# Minibinder substitutions against an acyl carrier protein

The target was an acyl carrier protein from the Patescibacteria group.

Target sequence: MTDTEILEEIKAIIEKQFGIEHENIEEDMELDQDLNITDLEIDDLISAIEYKYDIKIPEEKAADLVKVSDLVAYVYENINKTI

Starting binder: SREEAARIEAELDALFREYRKVAFRLIGLLKQGFKDADEIEALLDELDAIAARIKAVVERISDPELREKRMQQYHARKADLERVRRALEAWRAQ

Backbone model:
């Protein structure tokens, strides 16, 4: 999958889970500062991503996923790996 | 000054990262329910302490729009902690 396709899918997850309109989600936005997704809510988002892409995001790595683009990059780099 | 503003933002970024790490530990316990109620309460107290430090640094921001944005982030965290505390209290009361 391309990073553009992954971005659109992650936007869809965010829109579905948090009611944030797709047009209000940009890749350079911070989940917390720009989208008002708190630490407790970010765990739900992380779990949805893990399920959708069949990947694991260790808790120590999850703390570093600050922007929408960080989520996209992690998924892009990890869905192409044999686990 | 610009240098002082940069130091304040770096301090806030570090505090929010510290908060997130502790919050993820709390989340791990919450997935198992409230059986570790004393540890959950201790983590809530730790998060309240970090949040108090965040608020103190936010009050030092001179740009009023930036200060309000960061204050809203602080309040969102406090609201989360209050919801978890109410759930813990309800669980203990049954």

Nothing here was measured: structures and effects on binding alike came from computational prediction.

## Contacts with target T38, D39, L40 and D43

The first mutant carried Y19W in binder helix 1, where the tyrosine packed on target D39. Predicted binding showed a loss relative to the reference, meaning the best design so far, here the starting binder. The mutant could not be placed reliably on the target, and the larger indole may have fitted poorly beside D39.

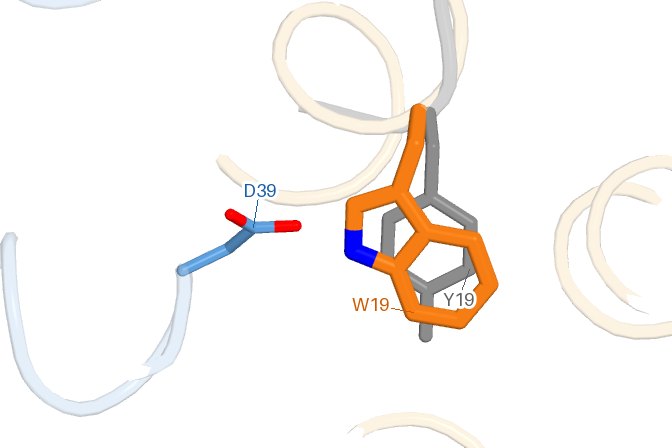
Y19W, laid onto the earlier design's pose, is shown near target D39, with the old side chain in gray, the new one in orange and target residues in blue. Only one of the repeated predictions is pictured each time, with dashes for its possible hydrogen bonds; a bond that most other predictions lack is treated as absent in the text.

D80S shortened an aspartate in binder helix 3 that hydrogen-bonded to target T38 and packed on T38 and L40. Its modelled association was disfavored relative to the reference. No dependable binding arrangement emerged. Serine can hydrogen-bond, but it may have lacked the reach or charge needed here.

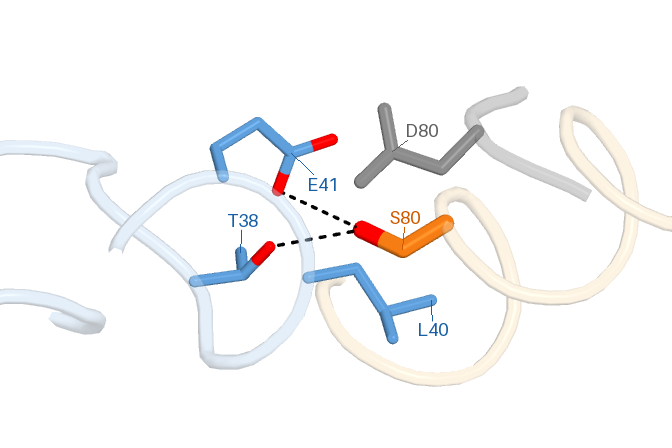
D80S is shown with target T38, L40 and E41.

D80V replaced the same partner of target T38 and L40 with a branched hydrophobic residue. It seemed to diminish predicted affinity. The binder's placement was again uncertain, possibly because valine's side chain could not hydrogen-bond to T38.

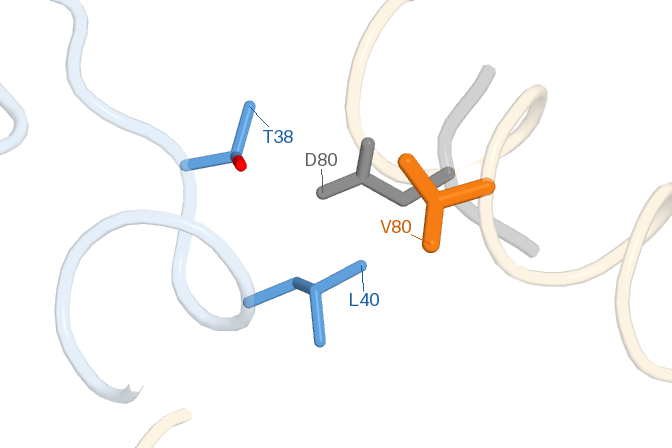
D80V is shown with target T38 and L40.

K31V removed a helix 1 lysine that formed a salt bridge with target D43. On the predictions, this was a loss for binding. The complex was too uncertain for contacts to be read, but a short, neutral valine could not have supplied the charge pairing. The starting binder remained the reference.

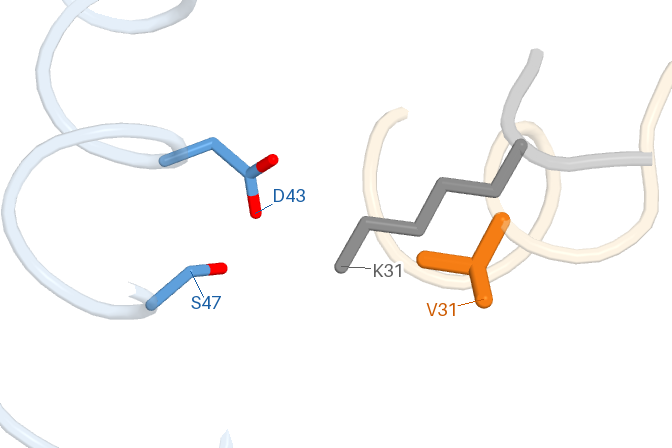
K31V is shown with target D43 and S47.

## The edge at target D32 and Q33

F16M changed a helix 1 phenylalanine that only grazed target D32. With it in place, the binder was predicted to outperform the reference. M16 packed on target Q33, and binder R70 gained packing and a hydrogen bond there, although binder R77 lost its salt bridge to target D39. The flexible methionine may have let this edge settle closer to Q33. F16M was carried forward.

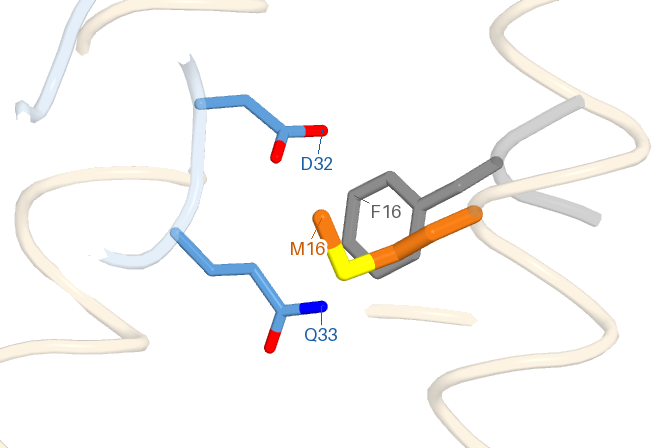
F16M is shown with target D32 and Q33.

## The middle of binder helix 1

A23M lengthened an alanine that packed on target D39. Against the reference, its computed binding was judged better. M23 reached target L40 as well as D39, probably filling space that alanine had left empty. The gain came even though binder M16 lost its packing on target Q33 and binder D80 its hydrogen bond to target T38. The reference now carried F16M and A23M.

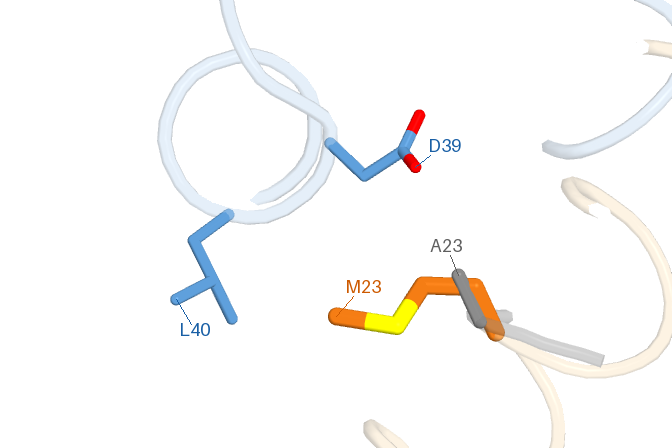
A23M is shown with target D39 and L40.

F24Y added a hydroxyl to a binder ring that by now packed on target I42, D43, I46, A62 and A63. The predicted result was a loss of binding relative to the reference. Y24 kept only A62 and A63. A new salt bridge from binder K31 to target E59 and the restored hydrogen bond from binder D80 to target T38 did not compensate. The hydroxyl probably suited this largely nonpolar patch poorly.

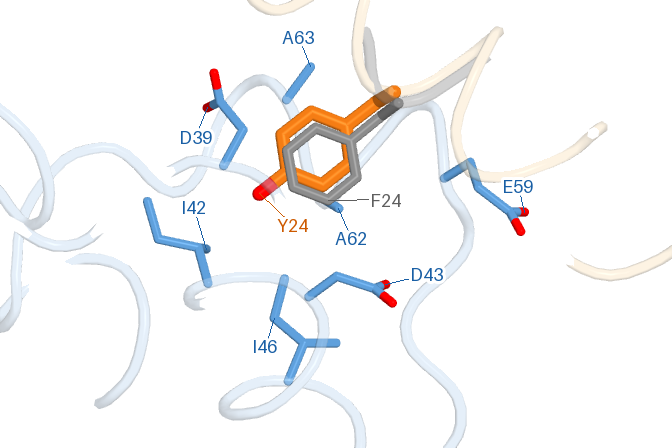
F24Y is shown with target D39, I42, D43, I46, E59, A62 and A63.

I27W enlarged a binder isoleucine that rested on target L40 and D43. Its modelled association was strongly disfavored relative to the reference. No credible docked arrangement was found, suggesting that the indole was too bulky for the space.

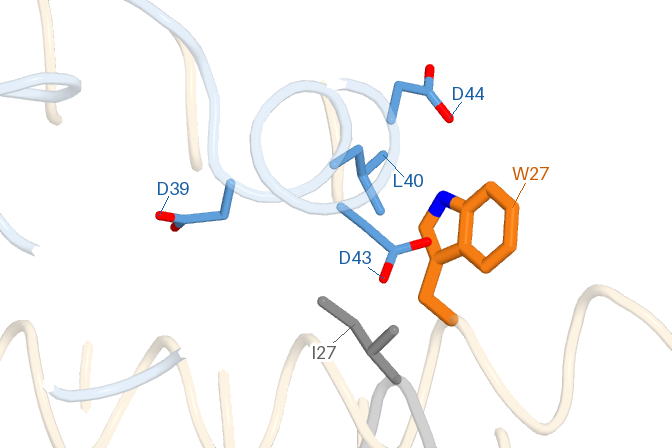
I27W is shown with target D39, L40, D43 and D44.

F24M put a flexible chain in place of the ring lying on target I42, D43, I46, A62 and A63. It seemed to diminish predicted affinity sharply. M24 touched only target D39 and A63. Hydrophobicity alone was apparently insufficient without the ring's broad, flat face.

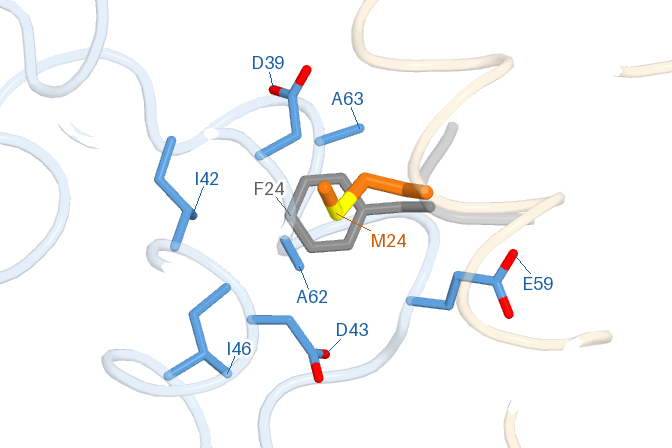
F24M is shown with target D39, I42, D43, I46, E59, A62 and A63.

K31D reversed the charge of the binder lysine paired with target D43. By the model's account, it was a large loss for binding. D31 made no lasting contact with the target, and a salt bridge gained between binder R77 and target D32 did not offset this. As with valine, the positive charge was gone, and aspartate probably added repulsion from D43.

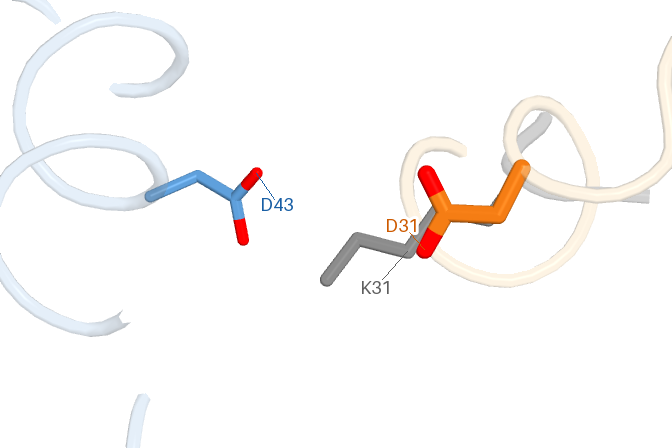
K31D is shown with target D43.

## The side facing target A62, A63 and V66

R17S shortened a helix 1 arginine that just brushed target V66. The resulting binder outperformed the reference in predicted binding. S17 held no steady contact with the target, but binder F24 added packing on target D39 and E59, and binder K31 formed a salt bridge with E59. The benefit therefore looked indirect, perhaps a small shift in how the helix sat. R17S joined the reference.

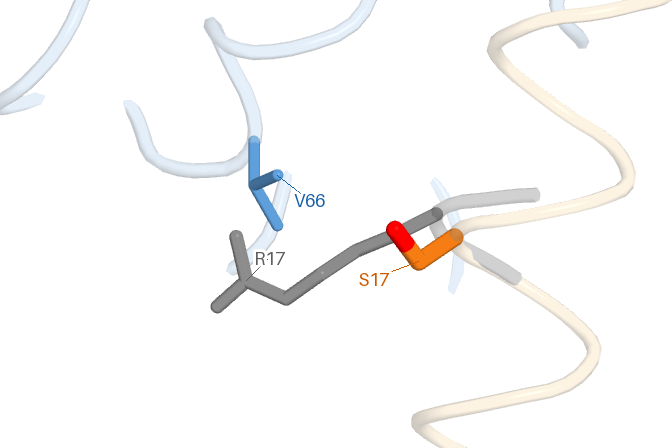
R17S is shown with target V66.

F24L replaced the binder ring, which now spanned target D39, I42, D43, I46, E59, A62 and A63. Its computed binding was judged far worse than that of the reference. L24 touched only A63, while binder M23 came off target L40 and binder R20 off target V66. R20 gained a salt bridge to target D39, binder D80 packed on target T38, and binder D13 moved away from the like-charged target E30, but these did not make up the difference. Like methionine, leucine apparently could not cover the patch.

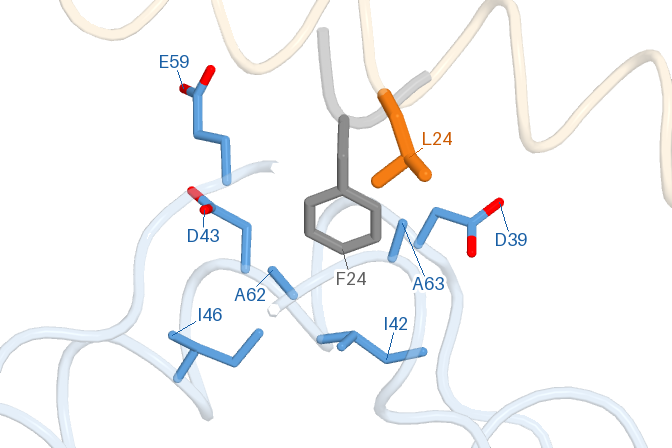
F24L is shown with target D39, I42, D43, I46, E59, A62 and A63.

## Binder helix 3 at target D32 to N36

Q73N shortened by one carbon a binder glutamine that hydrogen-bonded to target N36 and the backbone of target Q33. The prediction was a gain in binding over the reference. N73 kept the N36 bond, packed on Q33 and bonded to the backbone of target D32 instead. Binder R70 gained a salt bridge to target D34, and binder D80 packed on target T38. Binder F24 and K31 lost their contacts with target E59, and binder K69 lost its bond to the Q33 backbone. The shorter amide may have drawn helix 3 closer to this polar stretch. Q73N was kept.

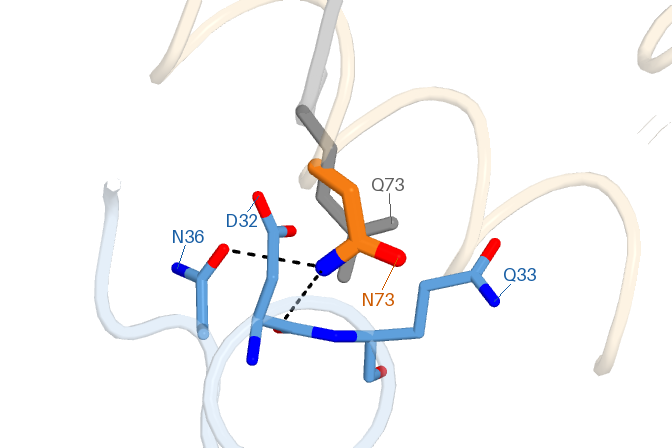
Q73N is shown with target D32, Q33 and N36.

## Helix 1 from target Q33 to V66

R20L replaced a binder arginine that hydrogen-bonded to the backbone of target A63 and packed on A63 and V66. Its association was predicted to be heavily disfavored relative to the reference. The model found no trustworthy placement. Leucine lacked arginine's reach, side-chain hydrogen bonding and positive charge, any of which could have mattered on this acidic target.

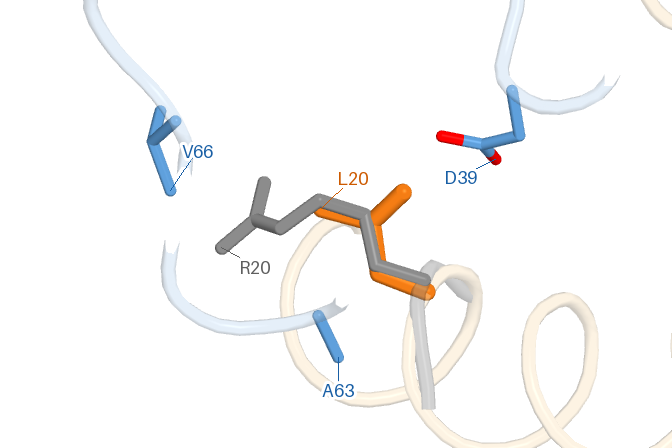
R20L, laid onto the earlier design's pose, is shown with target D39, A63 and V66.

M23F put a ring where the binder methionine packed on target D39 and L40. It seemed to reduce predicted affinity greatly. F23 kept both contacts, but binder F24 lost D39 and binder I27 lost D39 and L40, while binder R20 gained a salt bridge to target D32. The rigid ring probably held its neighbors off the surface, whereas methionine could bend to fit.

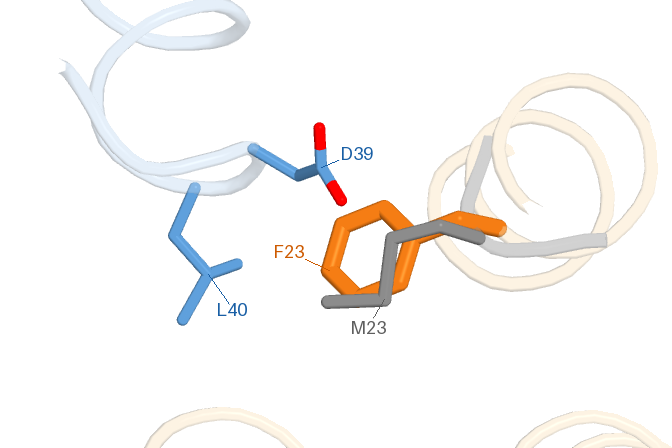
M23F is shown with target D39 and L40.

L12M changed a binder leucine that made only glancing contact with target Q33. In the predictions, it made little difference to binding. M12 was just as peripheral, which probably explained the tie, although binder R70 lost its salt bridge to target D34. The reference kept L12.

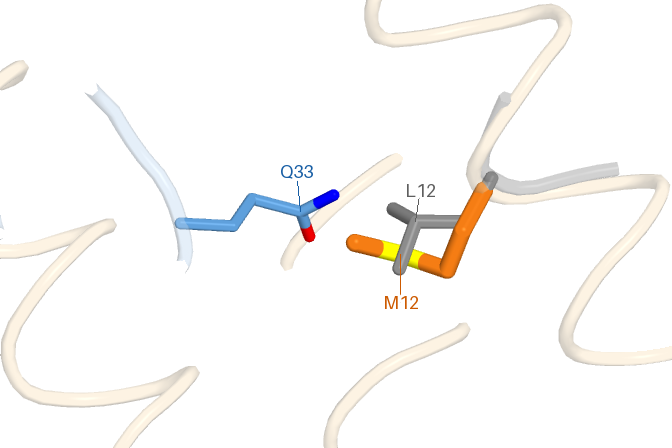
L12M is shown with target Q33.

## Helix 3 at target T38 and L40

D80N neutralized the binder aspartate, which in the reference hydrogen-bonded to target T38 and packed on T38 and L40. The mutant was predicted to underperform the reference. N80 kept the hydrogen bond and the L40 contact but no longer packed on T38, and binder R70 lost a hydrogen bond to target Q33. Together with the serine and valine mutants, this suggested a preference for the carboxylate itself, though the contacts did not explain why.

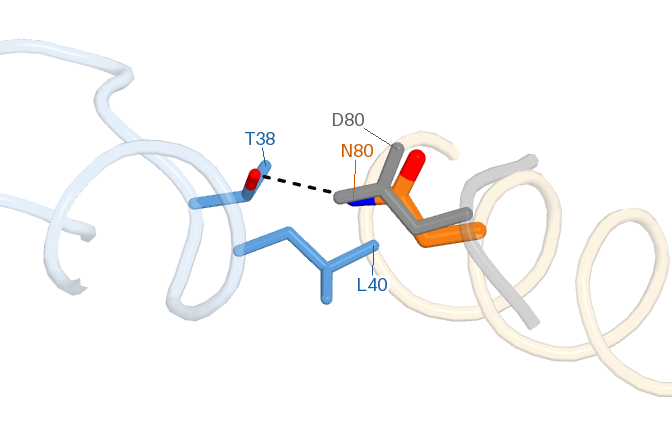
D80N is shown with target T38 and L40.

## What the predictions favored

The best design carried F16M, R17S, A23M and Q73N. It had a confidently modelled interface and was predicted to bind far better than the starting binder.

Final binder: SREEAARIEAELDALMSEYRKVMFRLIGLLKQGFKDADEIEALLDELDAIAARIKAVVERISDPELREKRMQNYHARKADLERVRRALEAWRAQ

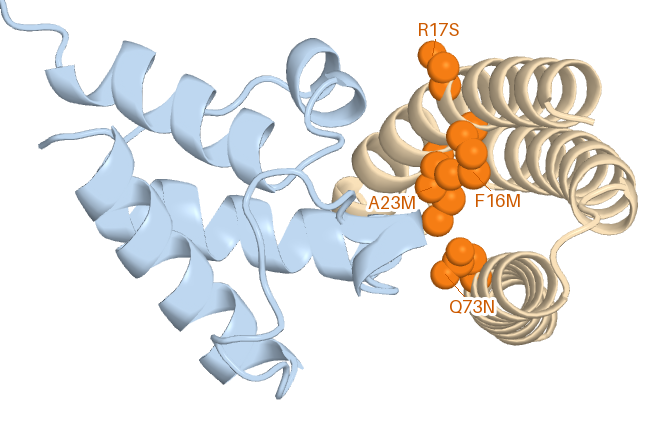
The whole final complex is shown with the target in pale blue, the binder in pale orange and the side chains that differ from the start as orange spheres.

The predictions favored a closely fitted hydrophobic center on binder helix 1. Position 24 needed phenylalanine to cover target D39, I42, D43, I46, A62 and A63, with tyrosine, methionine and leucine all faring worse. Flexible M23 and compact I27 suited target D39 and L40, and large rings at either position were costly.

Around that center, the model preferred binder R20 at target A63 and V66, and a positive charge at position 31 opposite target D43. On helix 3, it favored the short amide of N73 at target D32, Q33 and N36, and aspartate at position 80 against target T38 and L40. Binder R70 and R77 paired with target D34 and D32, respectively, though neither was substituted.

At the margins, methionine at binder position 16 and serine at 17 were favored despite holding no steady target contact in the final model, and position 12 tolerated methionine. The changes to avoid, on these predictions, were replacing F24, D80 or the basic residues at 20 and 31, and adding bulkier rings at 19, 23 or 27.